Redesigning a nanobody against a putative Smr domain-containing protein from Termititenax

Target sequence, possibly one domain of the full protein: MLKIKRFDLHPYRPTVDEALVLVEQALLSAKRRGCKAVKIIHGCGKIRAELPEFLRGRYKFCAGDKFELFAEEGRAILTACPELAKDRDFNKYNAGITVVAL

Starting nanobody (VHH): QVQLQESGGGSVQAGGSLTLSCAASGYTGGINFRGWFRQAPGKENEGVAAILIAVDYITYADSVKGRFTISRDNAKDTVYLRMNSLKPEDTAIYYCASTSVRRRGGNFGLYWGQGTQVTVSS

Predicted starting complex, target first:
């Protein structure tokens, strides 16, 4: 069982609305399978801009450019799932991803 | 309730050394983060060093790498910051920080100490 699931939106070339549906399905599926977190790969465009509002109040999450221990969001996500410190995007300030704790 | 007490601050000449301590009390378990931050006059709070305990991951700000060492003593619930080769730009109030309590809704609280002054003169 994977503790951290990677979900890349690029192959789907989705609209924003399609992306949010895909993200919700991936998060629910990962949670059902016992994953601890999902790393969503979305790029630096409109999906990135819309995703925080979709996630707020539903999931703990961290934008990729805050995915480090000195940022509040990064501390929170890494406290919830310490294994994320081994992820290749940790401390890389990759604004094209969002990390979601389940 | 977690309380954090810093100690070991003071004044030192450039090139000198200090060791800061941060003792935690009221700890309830589940702490995964211990860290040091600093704030110089007129500047924003910046991270200095941190430990993510569950995976023994240690990180430093670039400005202090090779000069500062973070460590911990679990028997005393204490984290340390050994600061060598101090420079005037290290002058700041140093705060320790820790997480110990998961809030409902997935939010984590960060507890702060009151701070200890470090002054490095030329």
């Amino acid at each position: 069982m994977l503790k951290i699931k990677r979900f890349d939106l690029h192959p789907y070339r989705p609209t924003v609305d399609e992306a949010l549906v895909l993200v919700e399905q991936a998060l629910l599926s990962a949670k059902r399978r016992g994953c601890k977190a999902v790393k969503i790969i979305h790029g630096c465009g409109k999906i990135r801009a819309e995703l925080p509002e979709f996630l707020r109040g539903r999931y703990k999450f961290c934008a990729g450019d805050k995915f480090e221990l000195f940022a509040e969001e990064g501390r929170a996500i890494l406290t919830a799932c310490p294994e994320l410190a081994k992820d290749r995007d940790f401390n890389k300030y990759n604004a094209g991803i969002t990390v979601v704790a389940l | 309730q977690v309380q954090l007490q810093e100690s070991g601050g003071g004044s030192v000449q450039a090139g000198g050394s200090l060791t800061l301590s941060c003792a935690a009390s009221g700890y309830t378990g589940g702490i995964n983060f211990r860290g040091w931050f600093r704030q110089a006059p007129g500047k924003e709070n910046e991270g200095v060093a941190a430990i993510l305990i569950a995976v023994d991951y240690i990180t430093y700000a670039d400005s202090v790498k090779g000069r500062f060492t973070i460590s911990r003593d679990n028997a005393k619930d204490t984290v340390y910051l050994r600061m060598n080769s101090l420079k005037p730009e290290d002058t700041a109030i140093y705060y320790c920080a820790s997480t110990s309590v998961r809030r409902r809704g997935g939010n984590f609280g960060l507890y702060w100490g009151q701070g200890t002054q470090v002054t490095v003169s030329s």

The site spans a helical stretch of the target, including Arg75, Leu78, Thr79 and Pro82, and loops carrying Leu69, Phe70, Phe90 and Asn91. The nanobody meets it with all three variable loops (CDR1 to CDR3) and framework residue Phe37. Numbering is sequential along each chain and follows no antibody scheme.

All structures here are predicted, and each outcome is computed from the modelled interface rather than measured. Every step makes replacements in the parent sequence, the best nanobody so far.

1. Arginine 102 to tyrosine and glycine 106 to histidine alter CDR3. Arg102 has no stable partner, while the Gly106 backbone hydrogen-bonds to target Lys60. The pair is computed to be neutral, so the parent sequence stays. His106 only grazes Lys60, and binder Asn32 and Leu52 lose target Thr79 and Pro82, respectively. New packing of binder Ala50 on target Phe70 may partly compensate.

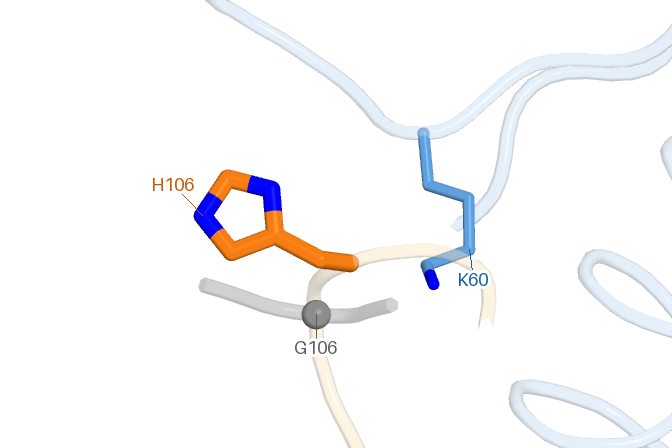
Glycine 106 to histidine near target Lys60, with the old binder overlaid on the new pose, the old residue gray, the new orange and the target blue. These views use one predicted model apiece and draw its polar contacts as dashes; the text goes by what most predictions agree on, which may be fewer bonds.

2. Asparagine 32 to glycine in CDR1 comes with asparagine 107 to aspartate in CDR3. Asn32 rests on target Thr79 and hydrogen-bonds to its backbone; Asn107 brushes target Lys60. The step is computed to be favorable, and both replacements are kept. Gly32 hardly reaches Thr79, Asp107 has no lasting contact, and binder Leu110 gains target Glu72. The hydrogen bond appears dispensable, though neither replacement can be credited alone.

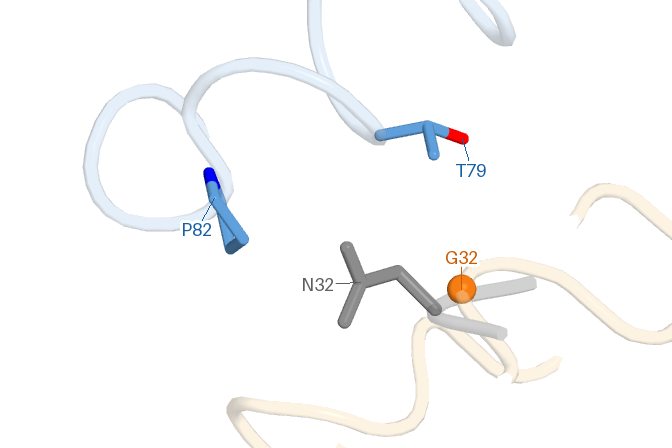
Asparagine 32 to glycine, with target Thr79 and Pro82.

3. Threonine 99 to isoleucine changes a CDR3 residue that touches and hydrogen-bonds to target Thr79. Computed to be favorable, it enters the parent sequence. Ile99 lies against target Arg75 as well as Thr79, while binder Leu110 leaves target Glu72. A larger nonpolar side chain probably suits the arginine's carbon stem and the threonine's methyl group.

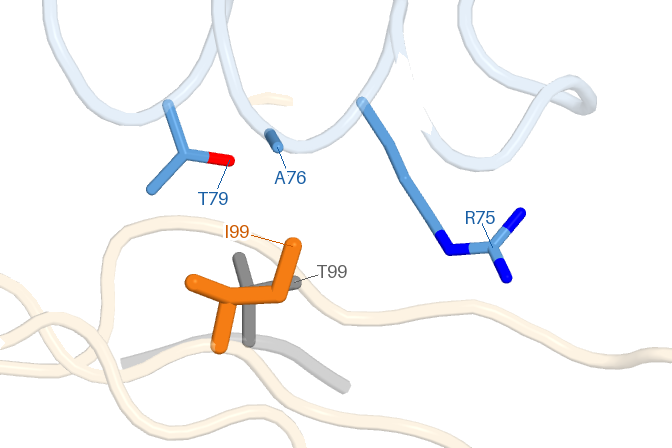
Threonine 99 to isoleucine, with target Arg75, Ala76 and Thr79.

4. Threonine 59 to phenylalanine alters a CDR2 contact with target Leu69 and Phe70. This is computed to be strongly unfavorable and is dropped. No reliable binding arrangement emerges, perhaps because the ring is too large for the space threonine fills.

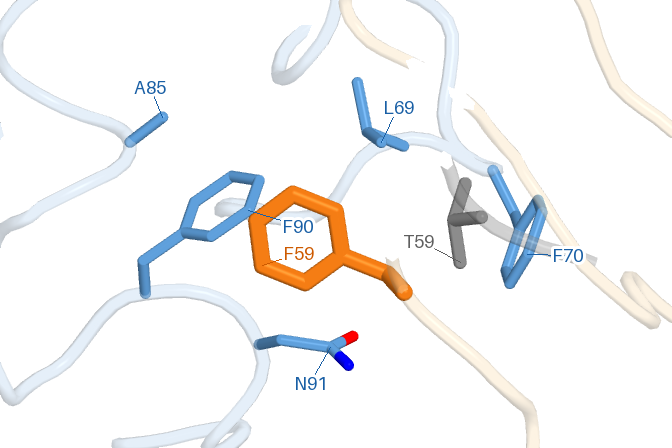
Threonine 59 to phenylalanine, with target Leu69, Phe70 and Phe90.

5. Tyrosine 57 to tryptophan changes the CDR2 ring that lies on target Leu69 and Phe90 and hydrogen-bonds to target Asn91. The replacement is computed to be highly unfavorable, and the parent sequence stands. The nanobody's placement becomes uncertain. Tryptophan is bulkier and lacks the hydroxyl, so aromatic character alone seems insufficient.

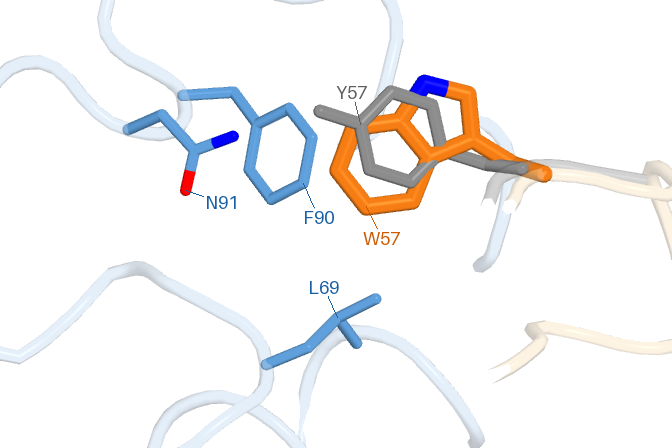
Tyrosine 57 to tryptophan, overlaid on the earlier pose, with target Leu69, Phe90 and Asn91.

6. Leucine 52 to isoleucine in CDR2 accompanies isoleucine 99 to phenylalanine. Leu52 sits among target Leu69, Leu78 and Pro82; Ile99 meets target Arg75 and Thr79. Together they are computed to be strongly unfavorable and are discarded. The complex cannot be modelled with confidence. Either altered branching at 52 or added bulk at 99 could spoil the fit.

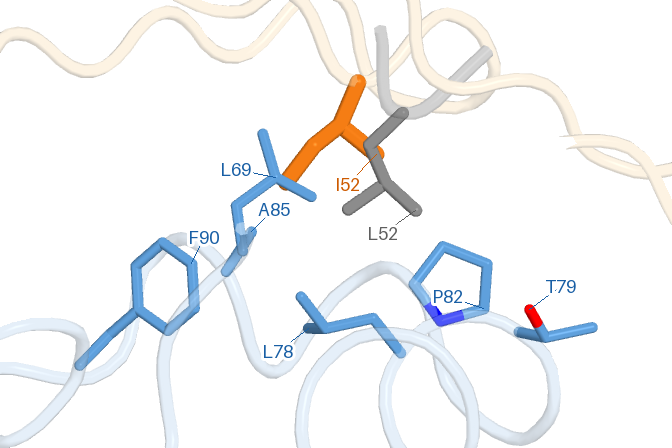
Leucine 52 to isoleucine, with target Leu69, Leu78 and Pro82.

7. Phenylalanine 33 to glutamate in CDR1 is paired with tyrosine 57 to valine. Phe33 covers target Leu69, Arg75 and Thr79, and Tyr57 meets target Leu69, Phe90 and Asn91. The result is computed to be very unfavorable, and neither is kept. No dependable pose remains, plausibly because both rings are gone and a charge faces a nonpolar patch.

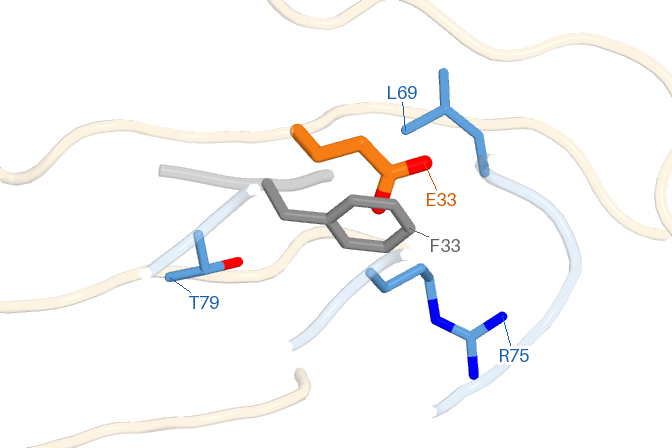
Phenylalanine 33 to glutamate, with target Leu69, Arg75 and Thr79.

8. Tyrosine 57 to arginine replaces the partner of target Leu69, Phe90 and Asn91. It is computed to be strongly unfavorable and is set aside. The prediction settles on no clear complex. Arginine can donate hydrogen bonds, but its flexible, charged chain is probably a poor substitute for the ring.

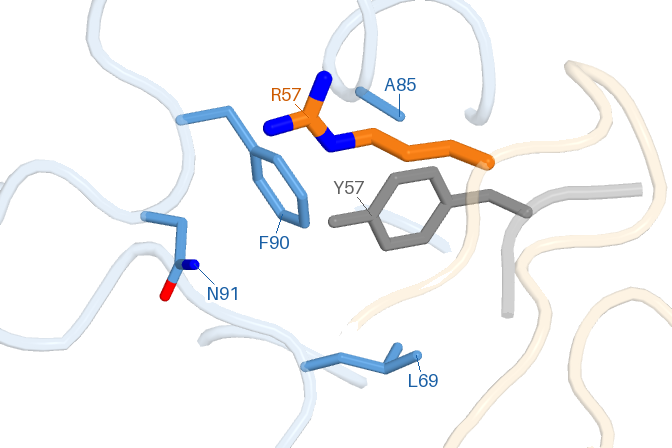
Tyrosine 57 to arginine, with target Leu69, Ala85, Phe90 and Asn91.

9. Glycine 32 to glutamine joins tyrosine 57 to isoleucine. Gly32 skims target Thr79, while Tyr57 bridges target Leu69, Phe90 and Asn91. The parent sequence stays, as the pair is computed to be unfavorable. Gln32 rests on Thr79 and binder Val55 gains target Lys86, but Ile57 meets only target Ala85. These contacts apparently do not make up for those of the tyrosine.

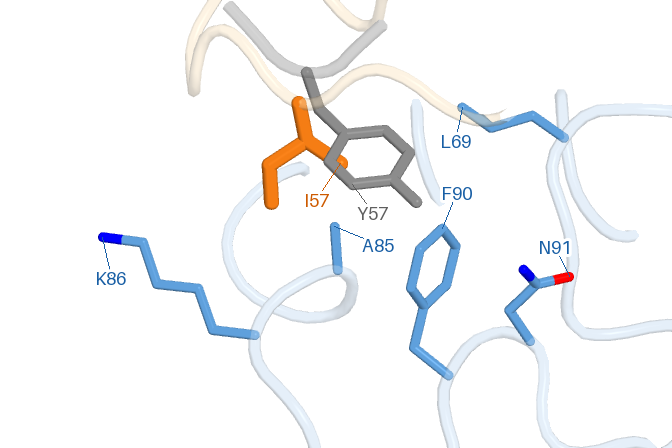
Tyrosine 57 to isoleucine, with target Leu69, Ala85, Lys86, Phe90 and Asn91.

10. Leucine 52 to phenylalanine enlarges the residue among target Leu69, Leu78 and Pro82. The change is computed to be highly unfavorable and is dropped. Phe52 keeps those partners and adds target Ala85, and further contacts form elsewhere. However, the hydrogen bond to target Asn91 passes from binder Tyr57 to Thr59, and binder Phe108 loses target Ala80. The ring may push its neighbors out of place.

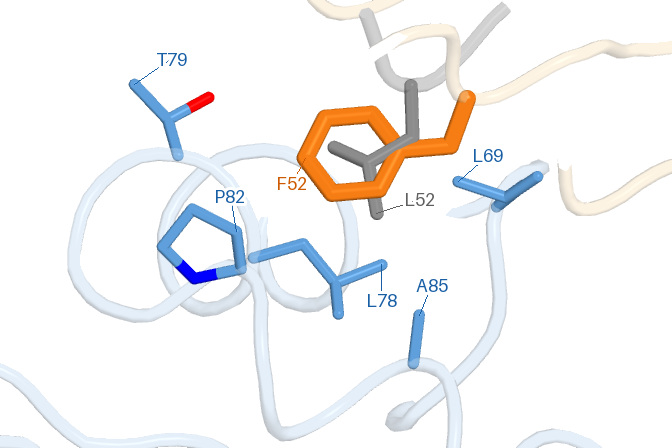
Leucine 52 to phenylalanine, with target Leu69, Leu78, Pro82 and Ala85.

11. This step combines tyrosine 57 to glutamate, isoleucine 99 to serine and phenylalanine 108 to tryptophan. On the target, Tyr57 meets Leu69, Phe90 and Asn91; Ile99 meets Arg75 and Thr79; and Phe108 meets Lys60, Thr79 and Ala80. Computed to be very unfavorable, the set is discarded. It yields no trustworthy pose. Lost nonpolar packing at 57 and 99 is a plausible cause.

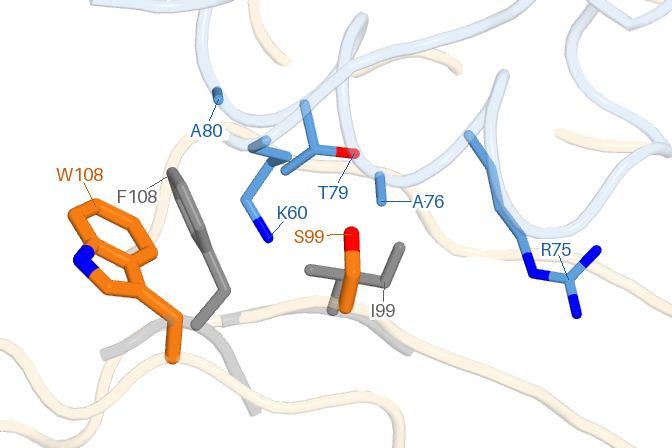
Phenylalanine 108 to tryptophan and isoleucine 99 to serine, overlaid on the earlier pose, with target Lys60, Arg75, Thr79 and Ala80.

12. Tyrosine 57 to leucine comes with phenylalanine 108 to glycine and leucine 110 to proline. Tyr57 and Phe108 have the partners just described, and Leu110 grazes target Arg75. The combination is computed to be strongly unfavorable and is not kept. Leu57 touches target Leu69 and Ala85, while Gly108 and Pro110 hold nothing. The nanobody shifts: its Phe33 leaves target Leu69, and its Leu52 and Ala54 leave target Pro82, suggesting that the disruption spreads across the interface.

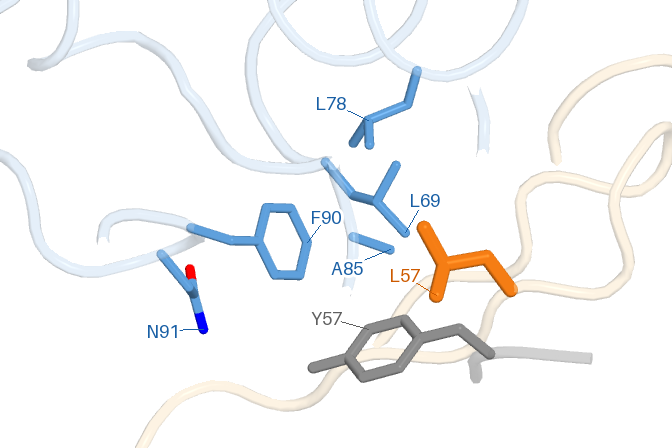
Tyrosine 57 to leucine, with target Leu69, Ala85, Phe90 and Asn91.

13. Leucine 52 to valine shortens the side chain touching target Leu69, Leu78 and Pro82. It is computed to be highly unfavorable, leaving the parent sequence unchanged. The binding geometry becomes unclear. Valine may fall short where phenylalanine crowds, which suggests a narrow size preference.

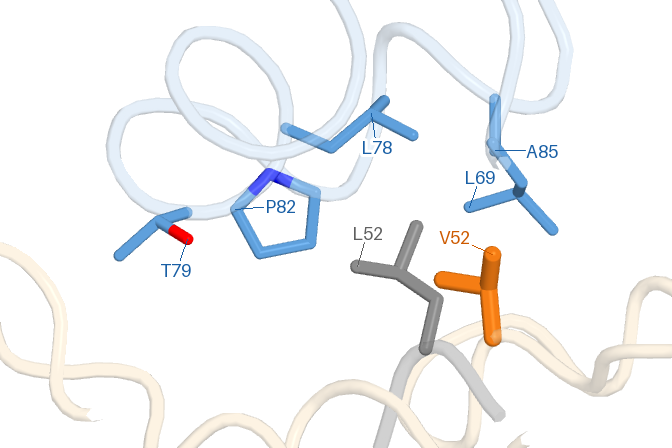
Leucine 52 to valine, with target Leu69, Leu78 and Pro82.

14. Glycine 30 to arginine and arginine 34 to tryptophan change CDR1 residues with no consistent target contact. The pair is computed to be favorable and is carried forward. Neither new residue engages the target, although binder Leu52 gains target Thr79. The effect may be indirect, through loop shape.

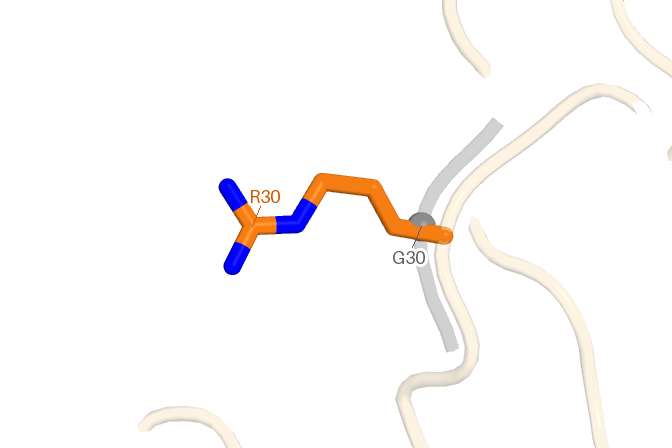
Glycine 30 to arginine, with no target residue close enough to draw.

15. Arginine 102 to proline alters a CDR3 position without a stable target partner. This replacement is computed to be favorable and joins the parent sequence. The contacts are unchanged and do not explain it, though proline might stiffen the loop.

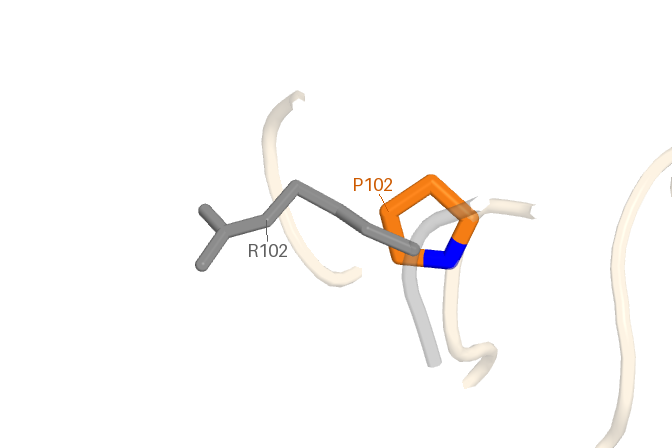
Arginine 102 to proline, with no target residue in range.

16. Arginine 103 to proline accompanies phenylalanine 108 to histidine in CDR3. Arg103 has no regular partner; Phe108 lies against target Thr79 and Ala80. The outcome is computed to be about even, and neither is adopted. Pro103 stays unengaged and His108 keeps the same partners, so position 108 seems tolerant.

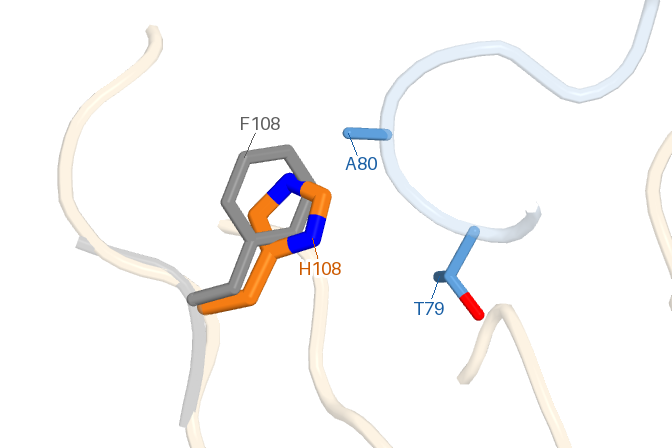
Phenylalanine 108 to histidine, with target Thr79 and Ala80.

17. Valine 55 to isoleucine in CDR2 is paired with valine 101 to tyrosine in CDR3. Val55 rests on target Pro82, and Val101 brushes target Thr79. Together they are computed to be unfavorable and are dropped. Both positions keep their contacts, but binder Tyr57 loses its hydrogen bond to target Asn91, which may account for the decline.

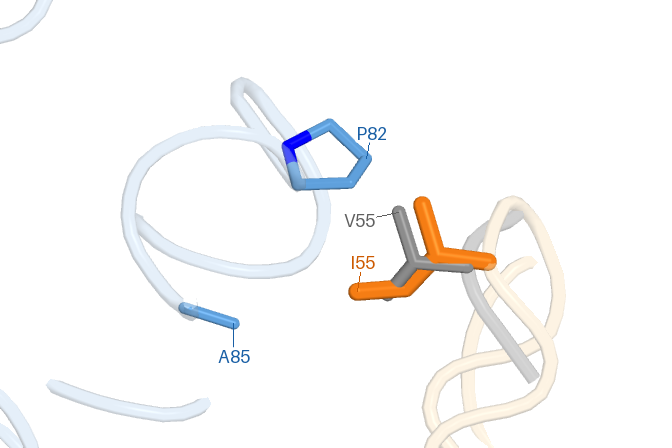
Valine 55 to isoleucine, with target Pro82 and Ala85.

18. Serine 100 to phenylalanine, phenylalanine 108 to threonine and leucine 110 to alanine all alter CDR3. Ser100 has no firm contact, Phe108 covers target Thr79 and Ala80, and Leu110 skims target Glu72 and Arg75. The set is computed to be favorable and is kept. Thr108 just reaches target Lys60, and the other two lack stable partners. The contacts do not explain the gain, but the ring at 108 appears expendable.

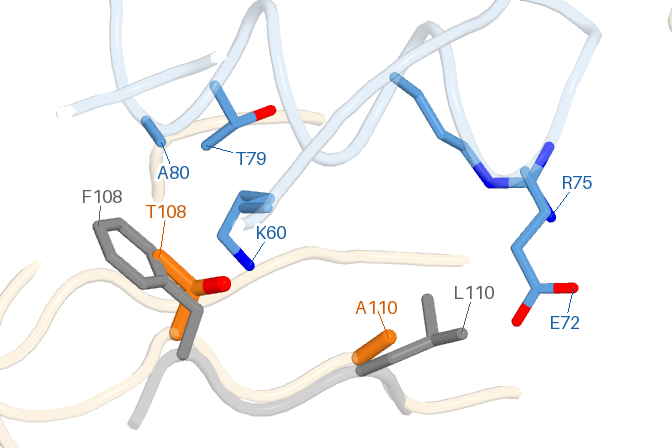
Phenylalanine 108 to threonine and leucine 110 to alanine, with target Lys60, Glu72, Arg75, Thr79 and Ala80.

19. Glycine 32 to histidine comes with phenylalanine 33 to threonine. Gly32 lightly meets target Thr79, and Phe33 lies across target Leu69 and Arg75. The pair is computed to be strongly unfavorable and is discarded. No convincing complex forms in the model. Loss of the Phe33 ring is a likely cause, as in step 7, though neither step isolates it.

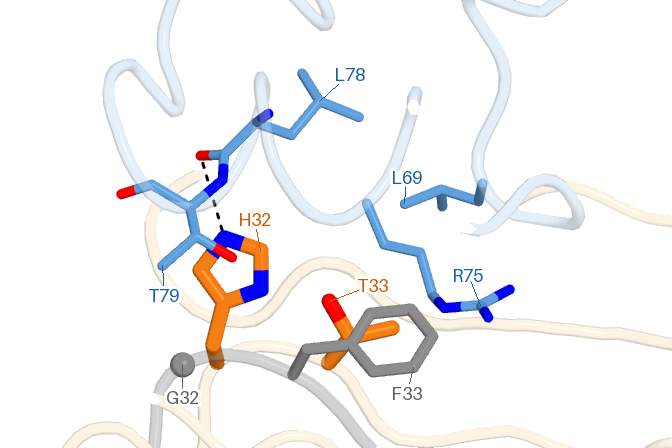
Phenylalanine 33 to threonine and glycine 32 to histidine, with target Leu69, Arg75, Leu78 and Thr79.

The best design comes from step 18 and also carries the replacements of steps 2, 3, 14 and 15. It is computed to be far more favorable than the start, with a confidently predicted interface.

Final nanobody: QVQLQESGGGSVQAGGSLTLSCAASGYTGRIGFWGWFRQAPGKENEGVAAILIAVDYITYADSVKGRFTISRDNAKDTVYLRMNSLKPEDTAIYYCASIFVPRRGGDTGAYWGQGTQVTVSS

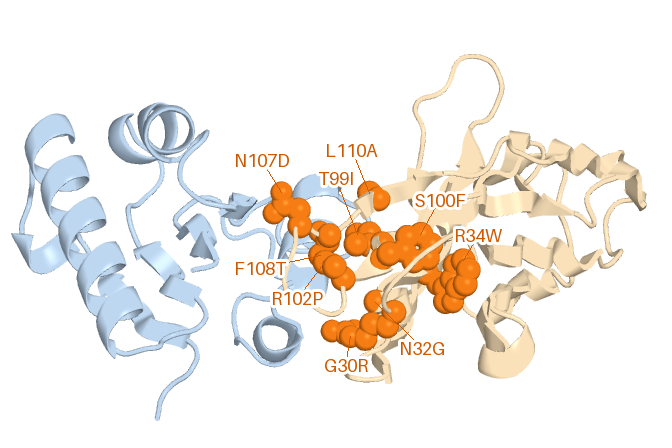
The final complex, with the target pale blue, the binder pale orange and side chains that differ from the start as orange spheres.

Against this target, the predictions favor a closely fitted, mostly nonpolar surface centered on CDR2. They prefer leucine at binder position 52, against target Leu69, Leu78, Thr79 and Pro82. At 57 they prefer tyrosine, which combines packing on target Leu69 and Phe90 with a hydrogen bond to target Asn91. A compact threonine suits 59, beside target Leu69 and Phe70, and isoleucine suits 99, over target Arg75 and Thr79. Binder Phe33 and Phe37 set rings against target Arg75, binder Ala50 meets target Leu69 and Phe70, and binder Ala54 and Val55 cover target Pro82.

The predictions disfavor resizing Leu52, placing a large ring at 59, and every tested design that replaces Tyr57 or Phe33. They leave more freedom at binder positions 30, 32, 34, 100, 102, 107, 108 and 110, where the retained replacements make little or no contact with the target.